# Side chains at the interface of a minibinder and a PIN-family toxin

The target was a putative PIN-family toxin component of a toxin-antitoxin system from an Algoriphagus species, possibly a single domain of the full protein.

Target sequence: MVPPKFRVILDTNIWLSLLIRGGFPAIFELVEAKQIQILLSIELLDEFLEVAGRPKFQKYFSTTDRDSFLRFLLQKGELVNVNTKPSDCRDSKDNFLLGLAEDGKATHLLTGDHDLLVLNPFRETKILQISDFLKEFE

Starting binder, 73 residues: MSEKKKTSEELYEELFEVYQEFIEMLANGDTDDERFERIRRKAQRIFKQLSSEDPPKVERAIRVLFRLIDLRR

Modelled complex:
Amino acid sequence: MVPPKFRVILDTNIWLSLLIRGGFPAIFELVEAKQIQILLSIELLDEFLEVAGRPKFQKYFSTTDRDSFLRFLLQKGELVNVNTKPSDCRDSKDNFLLGLAEDGKATHLLTGDHDLLVLNPFRETKILQISDFLKEFE
Amino acid sequence: MSEKKKTSEELYEELFEVYQEFIEMLANGDTDDERFERIRRKAQRIFKQLSSEDPPKVERAIRVLFRLIDLRR
Repeated sequence: MVPPKFRVILDTNIWLSLLIRGGFPAIFELVEAKQIQILLSIELLDEFLEVAGRPKFQKYFSTTDRDSFLRFLLQKGELVNVNTKPSDCRDSKDNFLLGLAEDGKATHLLTGDHDLLVLNPFRETKILQISDFLKEFE
Repeated sequence: MSEKKKTSEELYEELFEVYQEFIEMLANGDTDDERFERIRRKAQRIFKQLSSEDPPKVERAIRVLFRLIDLRR
């Protein structure tokens, strides 16, 4: 079986943005069409649950919406066991995303974080904003 | 005794396998509460093997799995 050509990481802020805005239909359509494979790690799930549980975000989405979104990612995503710990990103908390990209053989890491964007490309992984990534499907 | 005490890496690998089983059950549309409780029990057995010498990431990963199981409900 040949995996999808695009193996994609969404950073935590993109997860939150999708959740708050009701989702990017294009991302969900690409996943359903098996044109992209979402990559997950335990560290990424942990960060999302921590951030999404903060009081300041409770007014932006219901727990039902959060749970439905997370269920979709768990059902469609590929969980990667991350063992690599790069130190390339100045902000050390973002280095787990680089480890996920390397160990998961990610083609793309989607982020708005400038500290990550300046590293583009990280080895075999393109680091792009989500809008730039979606242009490849237009 | 090395046979009785698993390393933190071994515990994390076991936990990762439990995660994979959980995710596969979700992907297959499994709704059997007993099967999800079995996942919880596997995670609980790993949790009981932790000591203060284990990196905090192992305990955090177990707690994340408990939360994900609860979200299923």

The site comprised two helical stretches of the target, I42 to L49 and T63 to K76, together with loop residues L40 and G77 to N83. The binder faced it with helices 1 and 3. All structures and effects on binding were computed rather than measured, and they may be mistaken.

At each step a script made substitutions in the template, the best design so far. Substitutions always refer to the binder.

## The helical face around target I42 and D46

The first step, Q20D/R60Q/R67N, was predicted to destabilize the complex greatly. Binder R60 had formed a salt bridge with target D46, which glutamine reduced to a neutral hydrogen bond and close contact. N67 only grazed target L49, where arginine had rested against it, and D20 made no lasting contact. The lost charge pair and reduced nonpolar contact may both have contributed.

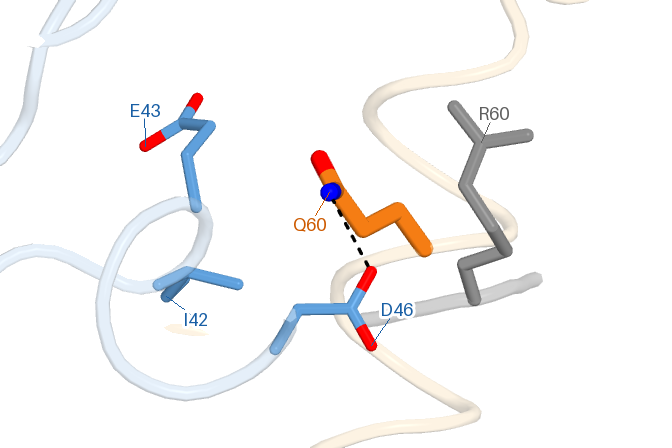
R60Q near target I42, E43 and D46, with the old side chain in gray, the new one in orange and target residues in blue. In every panel, a dashed line is a polar contact in that particular model; a bond that most other predictions lack is treated as absent in the text.

With Y19I/V64H, predicted affinity was far lower. Binder Y19 had covered target I42 and L79, and V64 had sat against target D46. The variant could not be placed reliably, so its contacts were unknown, although isoleucine would probably lack the reach of the tyrosine ring.

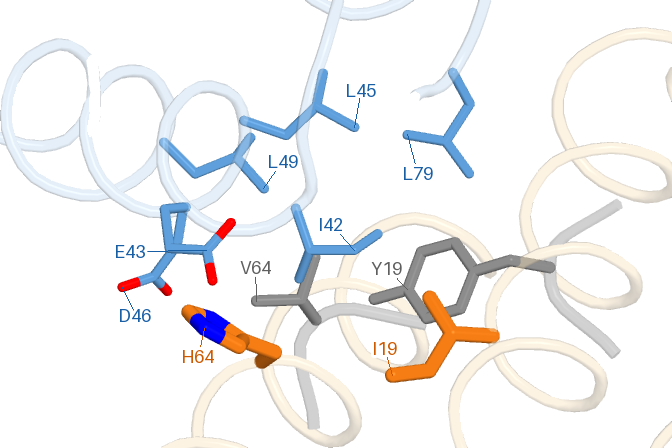
V64H and Y19I with target I42, E43, L45, D46, L49 and L79.

F22W/I23N/V64I was expected to be a much weaker binder. Its position on the target was also uncertain. In the template, binder I23 lay on target L74 and L79, F22 brushed L74, and V64 met D46. Placing a polar asparagine against two leucines was a plausible cost, though the two enlarged side chains could also have interfered.

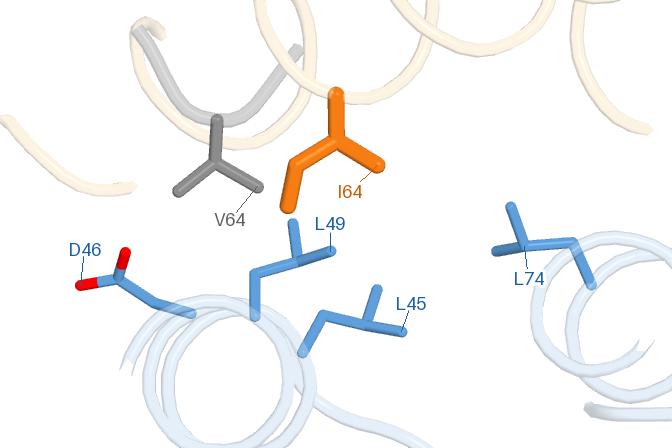
V64I with target L45, D46, L49 and L74.

Predicted affinity fell sharply for F16N/A61M. The ring of binder F16 had spanned target L79, V80 and N81, whereas asparagine held no lasting contact. M61 still met target I42, as alanine had, but binder L26 lost target L74. The missing ring offered the simplest explanation.

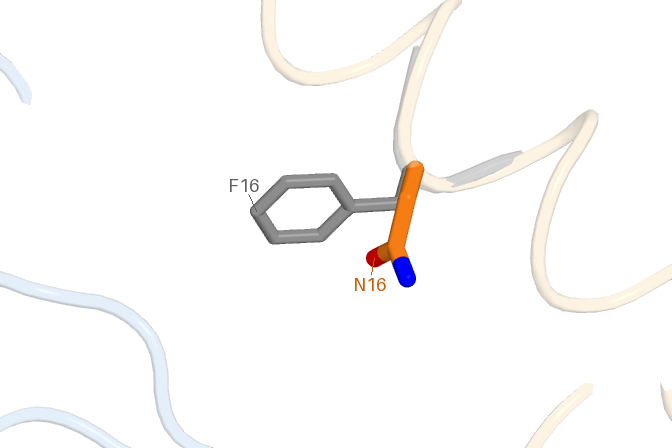
F16N, with the old binder laid onto the new pose and no target residue close enough to be drawn.

A61S/R67E was predicted to destabilize the complex. Serine only skimmed target I42, and glutamate only skimmed target L49, thinning both nonpolar contacts. Binder R67 had been close to the like charge of target R66, but reversing that charge produced no salt bridge.

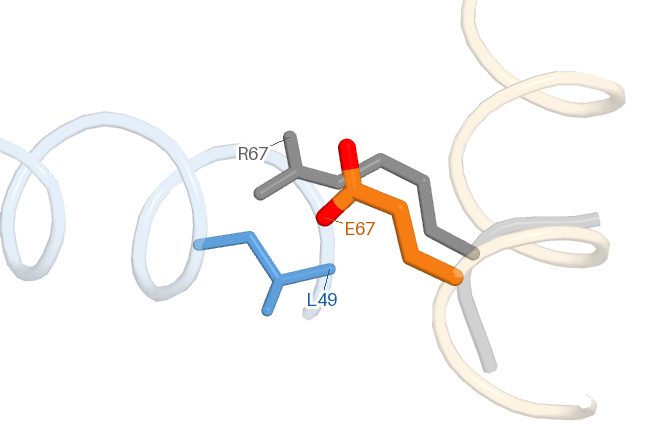
R67E beside target L49.

## The target loop from G77 to N83 and its neighbors

F16Y/L26Y/A61K gave a far lower predicted affinity. Y16 kept the phenylalanine's contacts and added a hydrogen bond to the backbone of target L79, while K61 stayed on target I42 and formed a salt bridge with E43. Y26 touched target R71 and L74 but lacked leucine's backbone hydrogen bond to Q75. These mostly richer contacts did not explain the outcome.

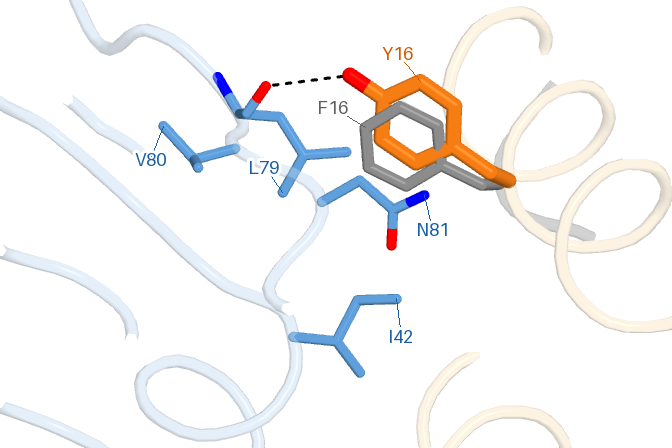
F16Y with target I42, L79, V80 and N81.

The next step, Y12F/A61R, was predicted to destabilize the complex severely. No dependable binding arrangement emerged. Phenylalanine lacks the hydroxyl available to binder Y12 for its hydrogen bond with target E43, and arginine may have been too large for the space that A61 occupied against target I42.

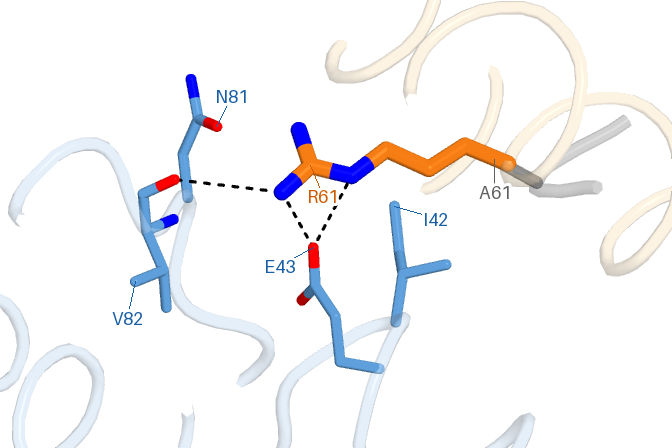
A61R with target I42, E43, N81 and V82.

F16W/L68Y was expected to bind much more weakly. Binder F16 had lain along target L79 to N81, and L68 against target L70. Both replacements were bulkier and might have crowded the interface, but the modelled placement was too uncertain to show this.

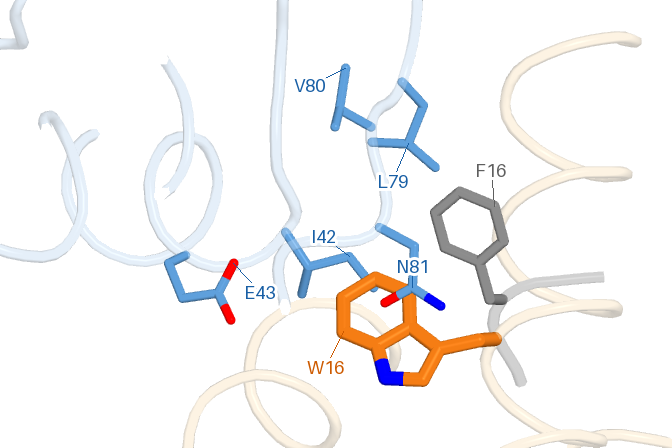
F16W with target I42, E43, L79, V80 and N81, the variant laid onto the earlier design's pose.

E13Q/A27Q was predicted to stabilize the complex greatly. Binder E13 had made no lasting contact, whereas Q13 hydrogen-bonded to target N81. A27 had only grazed target Q75, whereas Q27 lay against it and hydrogen-bonded to the backbone of L74, Q75 and G77. A glutamine amide can both donate and accept hydrogen bonds, which probably suited the asparagine and the exposed backbone at the end of the target helix.

Binder F16, V64 and L71 also gained contact with target I42, L49 and R71, respectively, while L26 lost its backbone hydrogen bond and A61 loosened from I42. Both glutamines were carried forward in the new template, their separate contributions unresolved.

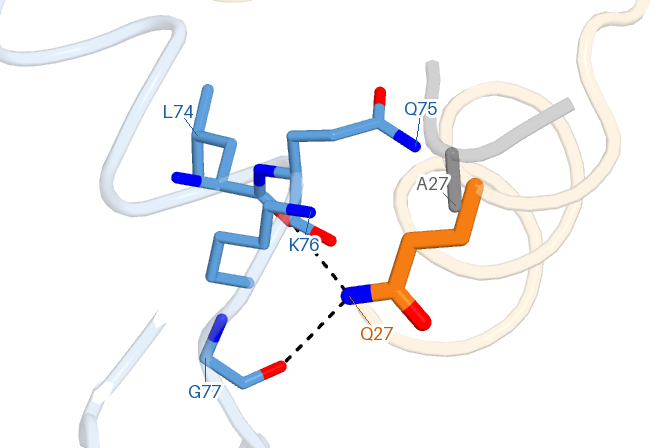
A27Q with target L74, Q75, K76 and G77.

## The target leucines and the helix from T63 to K76

Against this template, F16T/L71Y had a much lower predicted affinity. Threonine kept none of the contacts of binder F16. Binder L71 had touched target D67, L70 and R71, but tyrosine retained only D67. Hydrogen bonds from binder Y12 to target E43, Q13 to N81 and Q27 to L74 also disappeared, suggesting a disturbance well beyond the substituted positions.

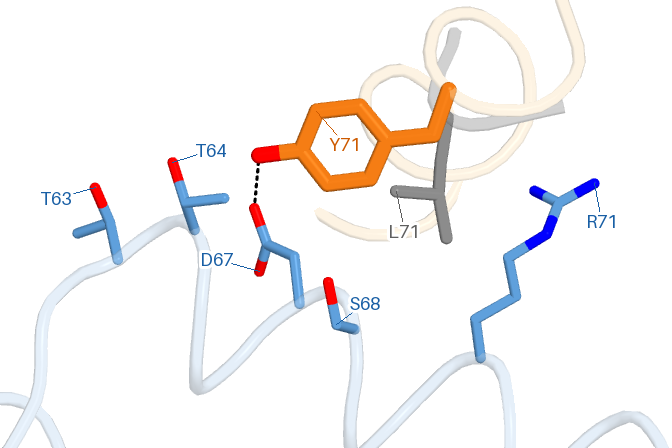
L71Y with target T63, T64, D67, S68 and R71, the old binder laid onto the new pose.

I23M/A61E/L68V was expected to be a far weaker binder. M23 still met target L74 and L79, V68 still met L74, and E61 pressed more closely on I42 than alanine had. Binder R63 gained a salt bridge to target D46, but Y12 lost its hydrogen bond to E43, F16 left I42, and Q27 lost a bond to the Q75 backbone. Placing a carboxylate near the acidic target E43 and D46 may have been costly, although its effect was not isolated.

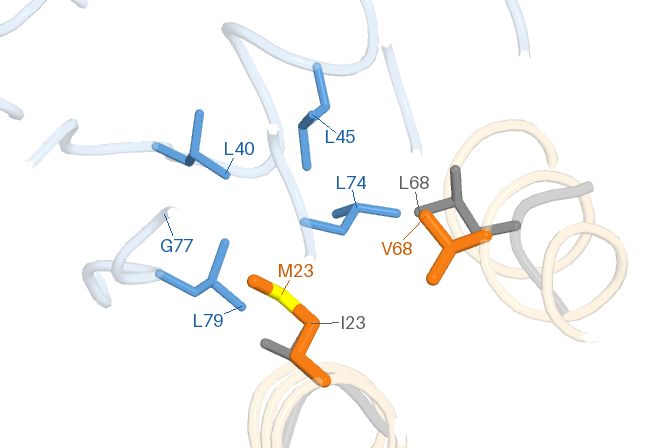
I23M and L68V with target L40, L45, L74, G77 and L79.

Predicted affinity was higher for I23F/R67Y/R72F. F23 kept isoleucine's contacts with target L74 and L79 and extended to L40 and L45, apparently filling more of this leucine cluster. Where binder R67 had only brushed target L49, Y67 lay against L49 and D67 and hydrogen-bonded to R66 and D67. F72 settled against target R71, L74 and Q75, where arginine had found no stable partner.

Broader aromatic coverage and the removal of positive charges near target arginines could both have helped, despite the loss of a bond from binder Q27 to the Q75 backbone. All three substitutions entered the template.

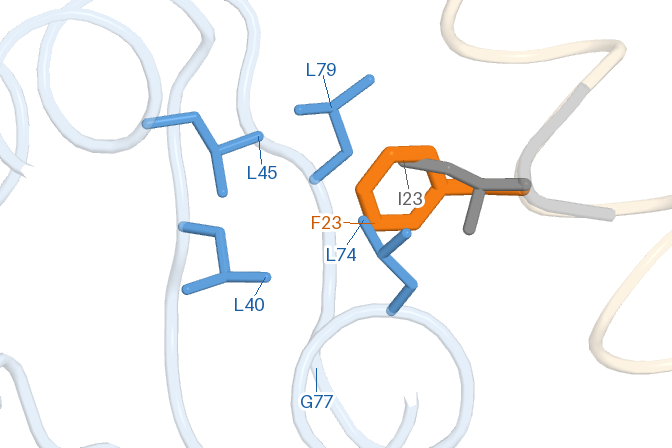
I23F with target L40, L45, L74, G77 and L79.

## The surface from target N83 across I42 to L49

Y12R/F22L/A61S was predicted to destabilize the complex. Binder Y12 had rested on target I42 and E43 and hydrogen-bonded to E43, but arginine turned instead to N81 and the backbone of V82. L22 gave up a marginal contact with target L74, and S61 hydrogen-bonded to D46. Binder Y19 also lost target L79, R60 its salt bridge, and L71 its contact with target R71. The new polar contacts apparently did not compensate.

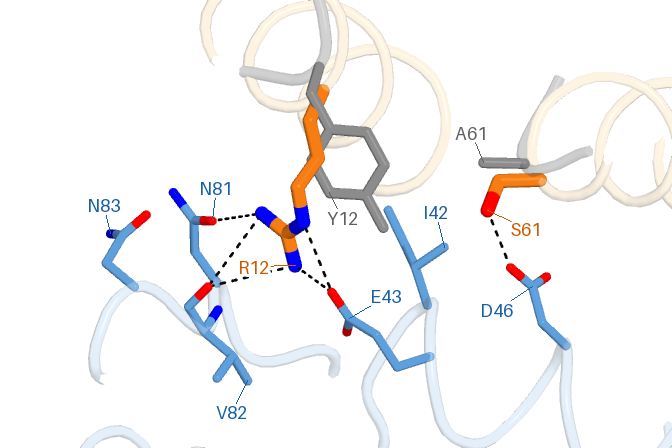
Y12R and A61S with target I42, E43, D46, N81, V82 and N83.

For F16I/V64W/Y67R, predicted affinity was lower. I16 retained target I42 and N81 but lost L79 and V80, and the restored binder R67 kept none of the tyrosine's contacts. W64 preserved valine's contacts with target D46 and L49 and added a hydrogen bond to D46. The result was consistent with a benefit from the rings at 16 and 67, without separating them.

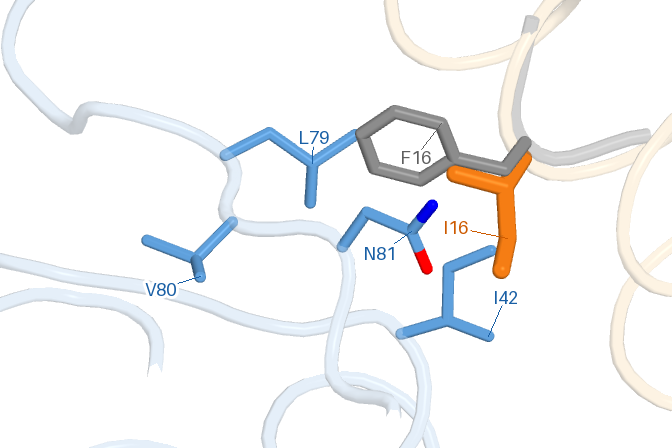
F16I with target I42, L79, V80 and N81.

Y12R/L50A was expected to be a weaker binder. R12 hydrogen-bonded to target N81, N83 and the V82 backbone in place of tyrosine's contacts with I42 and E43. Binder position 50, in a loop, had no lasting target contact before or after. This pointed to Y12R as the likelier cause, though L50A could have affected the binder's own fold.

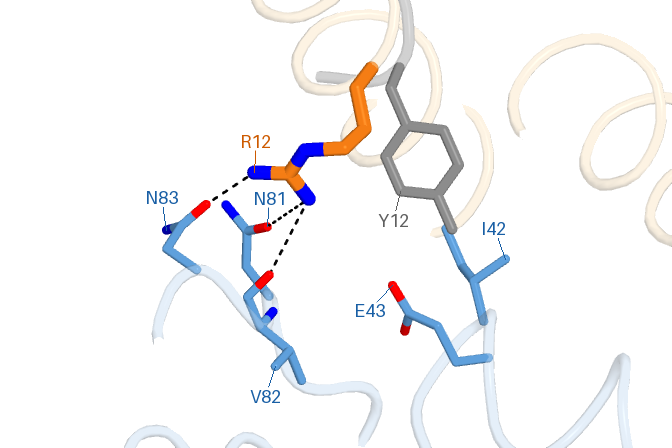
Y12R with target I42, E43, N81, V82 and N83.

A61S/V64T left predicted affinity essentially unchanged, and the template was retained. Both new hydroxyls hydrogen-bonded to target D46, and threonine, similar to valine in shape, kept the contact with L49. The bonds may simply have repaid the cost of removing water from these polar groups.

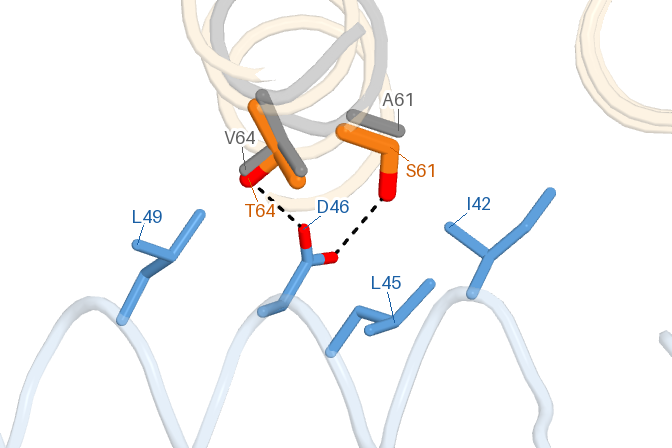
V64T and A61S with target I42, L45, D46 and L49.

Y19M/A61S was predicted to destabilize the complex strongly. Methionine touched target I42 and L79 as tyrosine had, serine grazed I42 as alanine had, and binder Q13 lost a hydrogen bond to target N83. These small changes hardly accounted for the size of the effect. Since A61S had been tolerated alongside V64T, the loss of the rigid ring at 19 was the likelier cause.

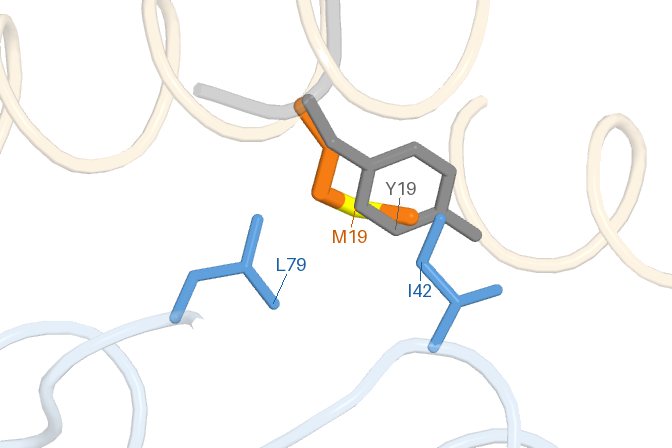
Y19M with target I42 and L79.

With E24A/V64T, predicted affinity stayed about the same, and neither substitution was kept. Binder position 24 made no lasting target contact in either form. T64 again bonded to target D46 and touched L49, while binder R60 lost its salt bridge, F23 lost target L45 and Q13 lost its bond to N83. That salt bridge therefore seemed dispensable, at least when T64 also engaged D46.

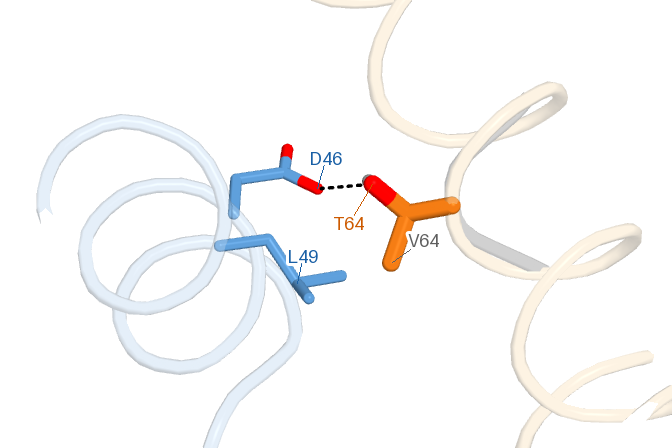
V64T with target D46 and L49.

## What the predictions favored at this site

The best design overall carried E13Q/I23F/A27Q/R67Y/R72F. Its interface was modelled with confidence, and it was expected to be a much stronger binder than the starting design.

Final sequence: MSEKKKTSEELYQELFEVYQEFFEMLQNGDTDDERFERIRRKAQRIFKQLSSEDPPKVERAIRVLFYLIDLFR

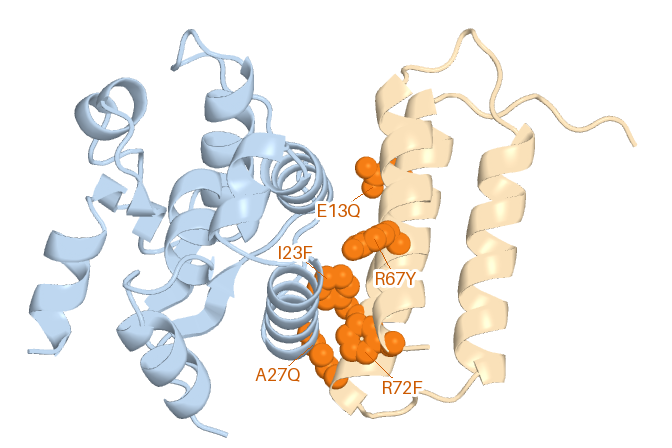
The whole final complex, with the target in pale blue, the binder in pale orange and side chains that differ from the start as orange spheres.

The predictions favored an aromatic and aliphatic center bordered by hydrogen bonds. On binder helix 1, F16 and Y19 covered target I42 and L79, F23 reached into the cluster of L40, L45, L74 and L79, and L26 met L74. Around them, Y12 bonded to target E43, Q13 to N81 and N83, and Q27 to the backbone of L74 and G77. On helix 3, Y67 joined target L49 to the polar R66 and D67, while L68, L71 and F72 covered the stretch from L70 to Q75. Near target D46, the predictions accepted R60, alanine or possibly serine at 61, and valine or threonine at 64.

The patterns to avoid were inferred from combined substitutions. Predicted affinity fell in every variant that replaced binder Y12, F16 or Y19, even with another aromatic residue, and in every variant with a long side chain at 61. It also fell in those that altered the leucines at 26, 68 or 71. Additional hydrogen bonds or salt bridges did not by themselves ensure a gain, and the predictions favored adding them where the existing nonpolar contacts were largely preserved.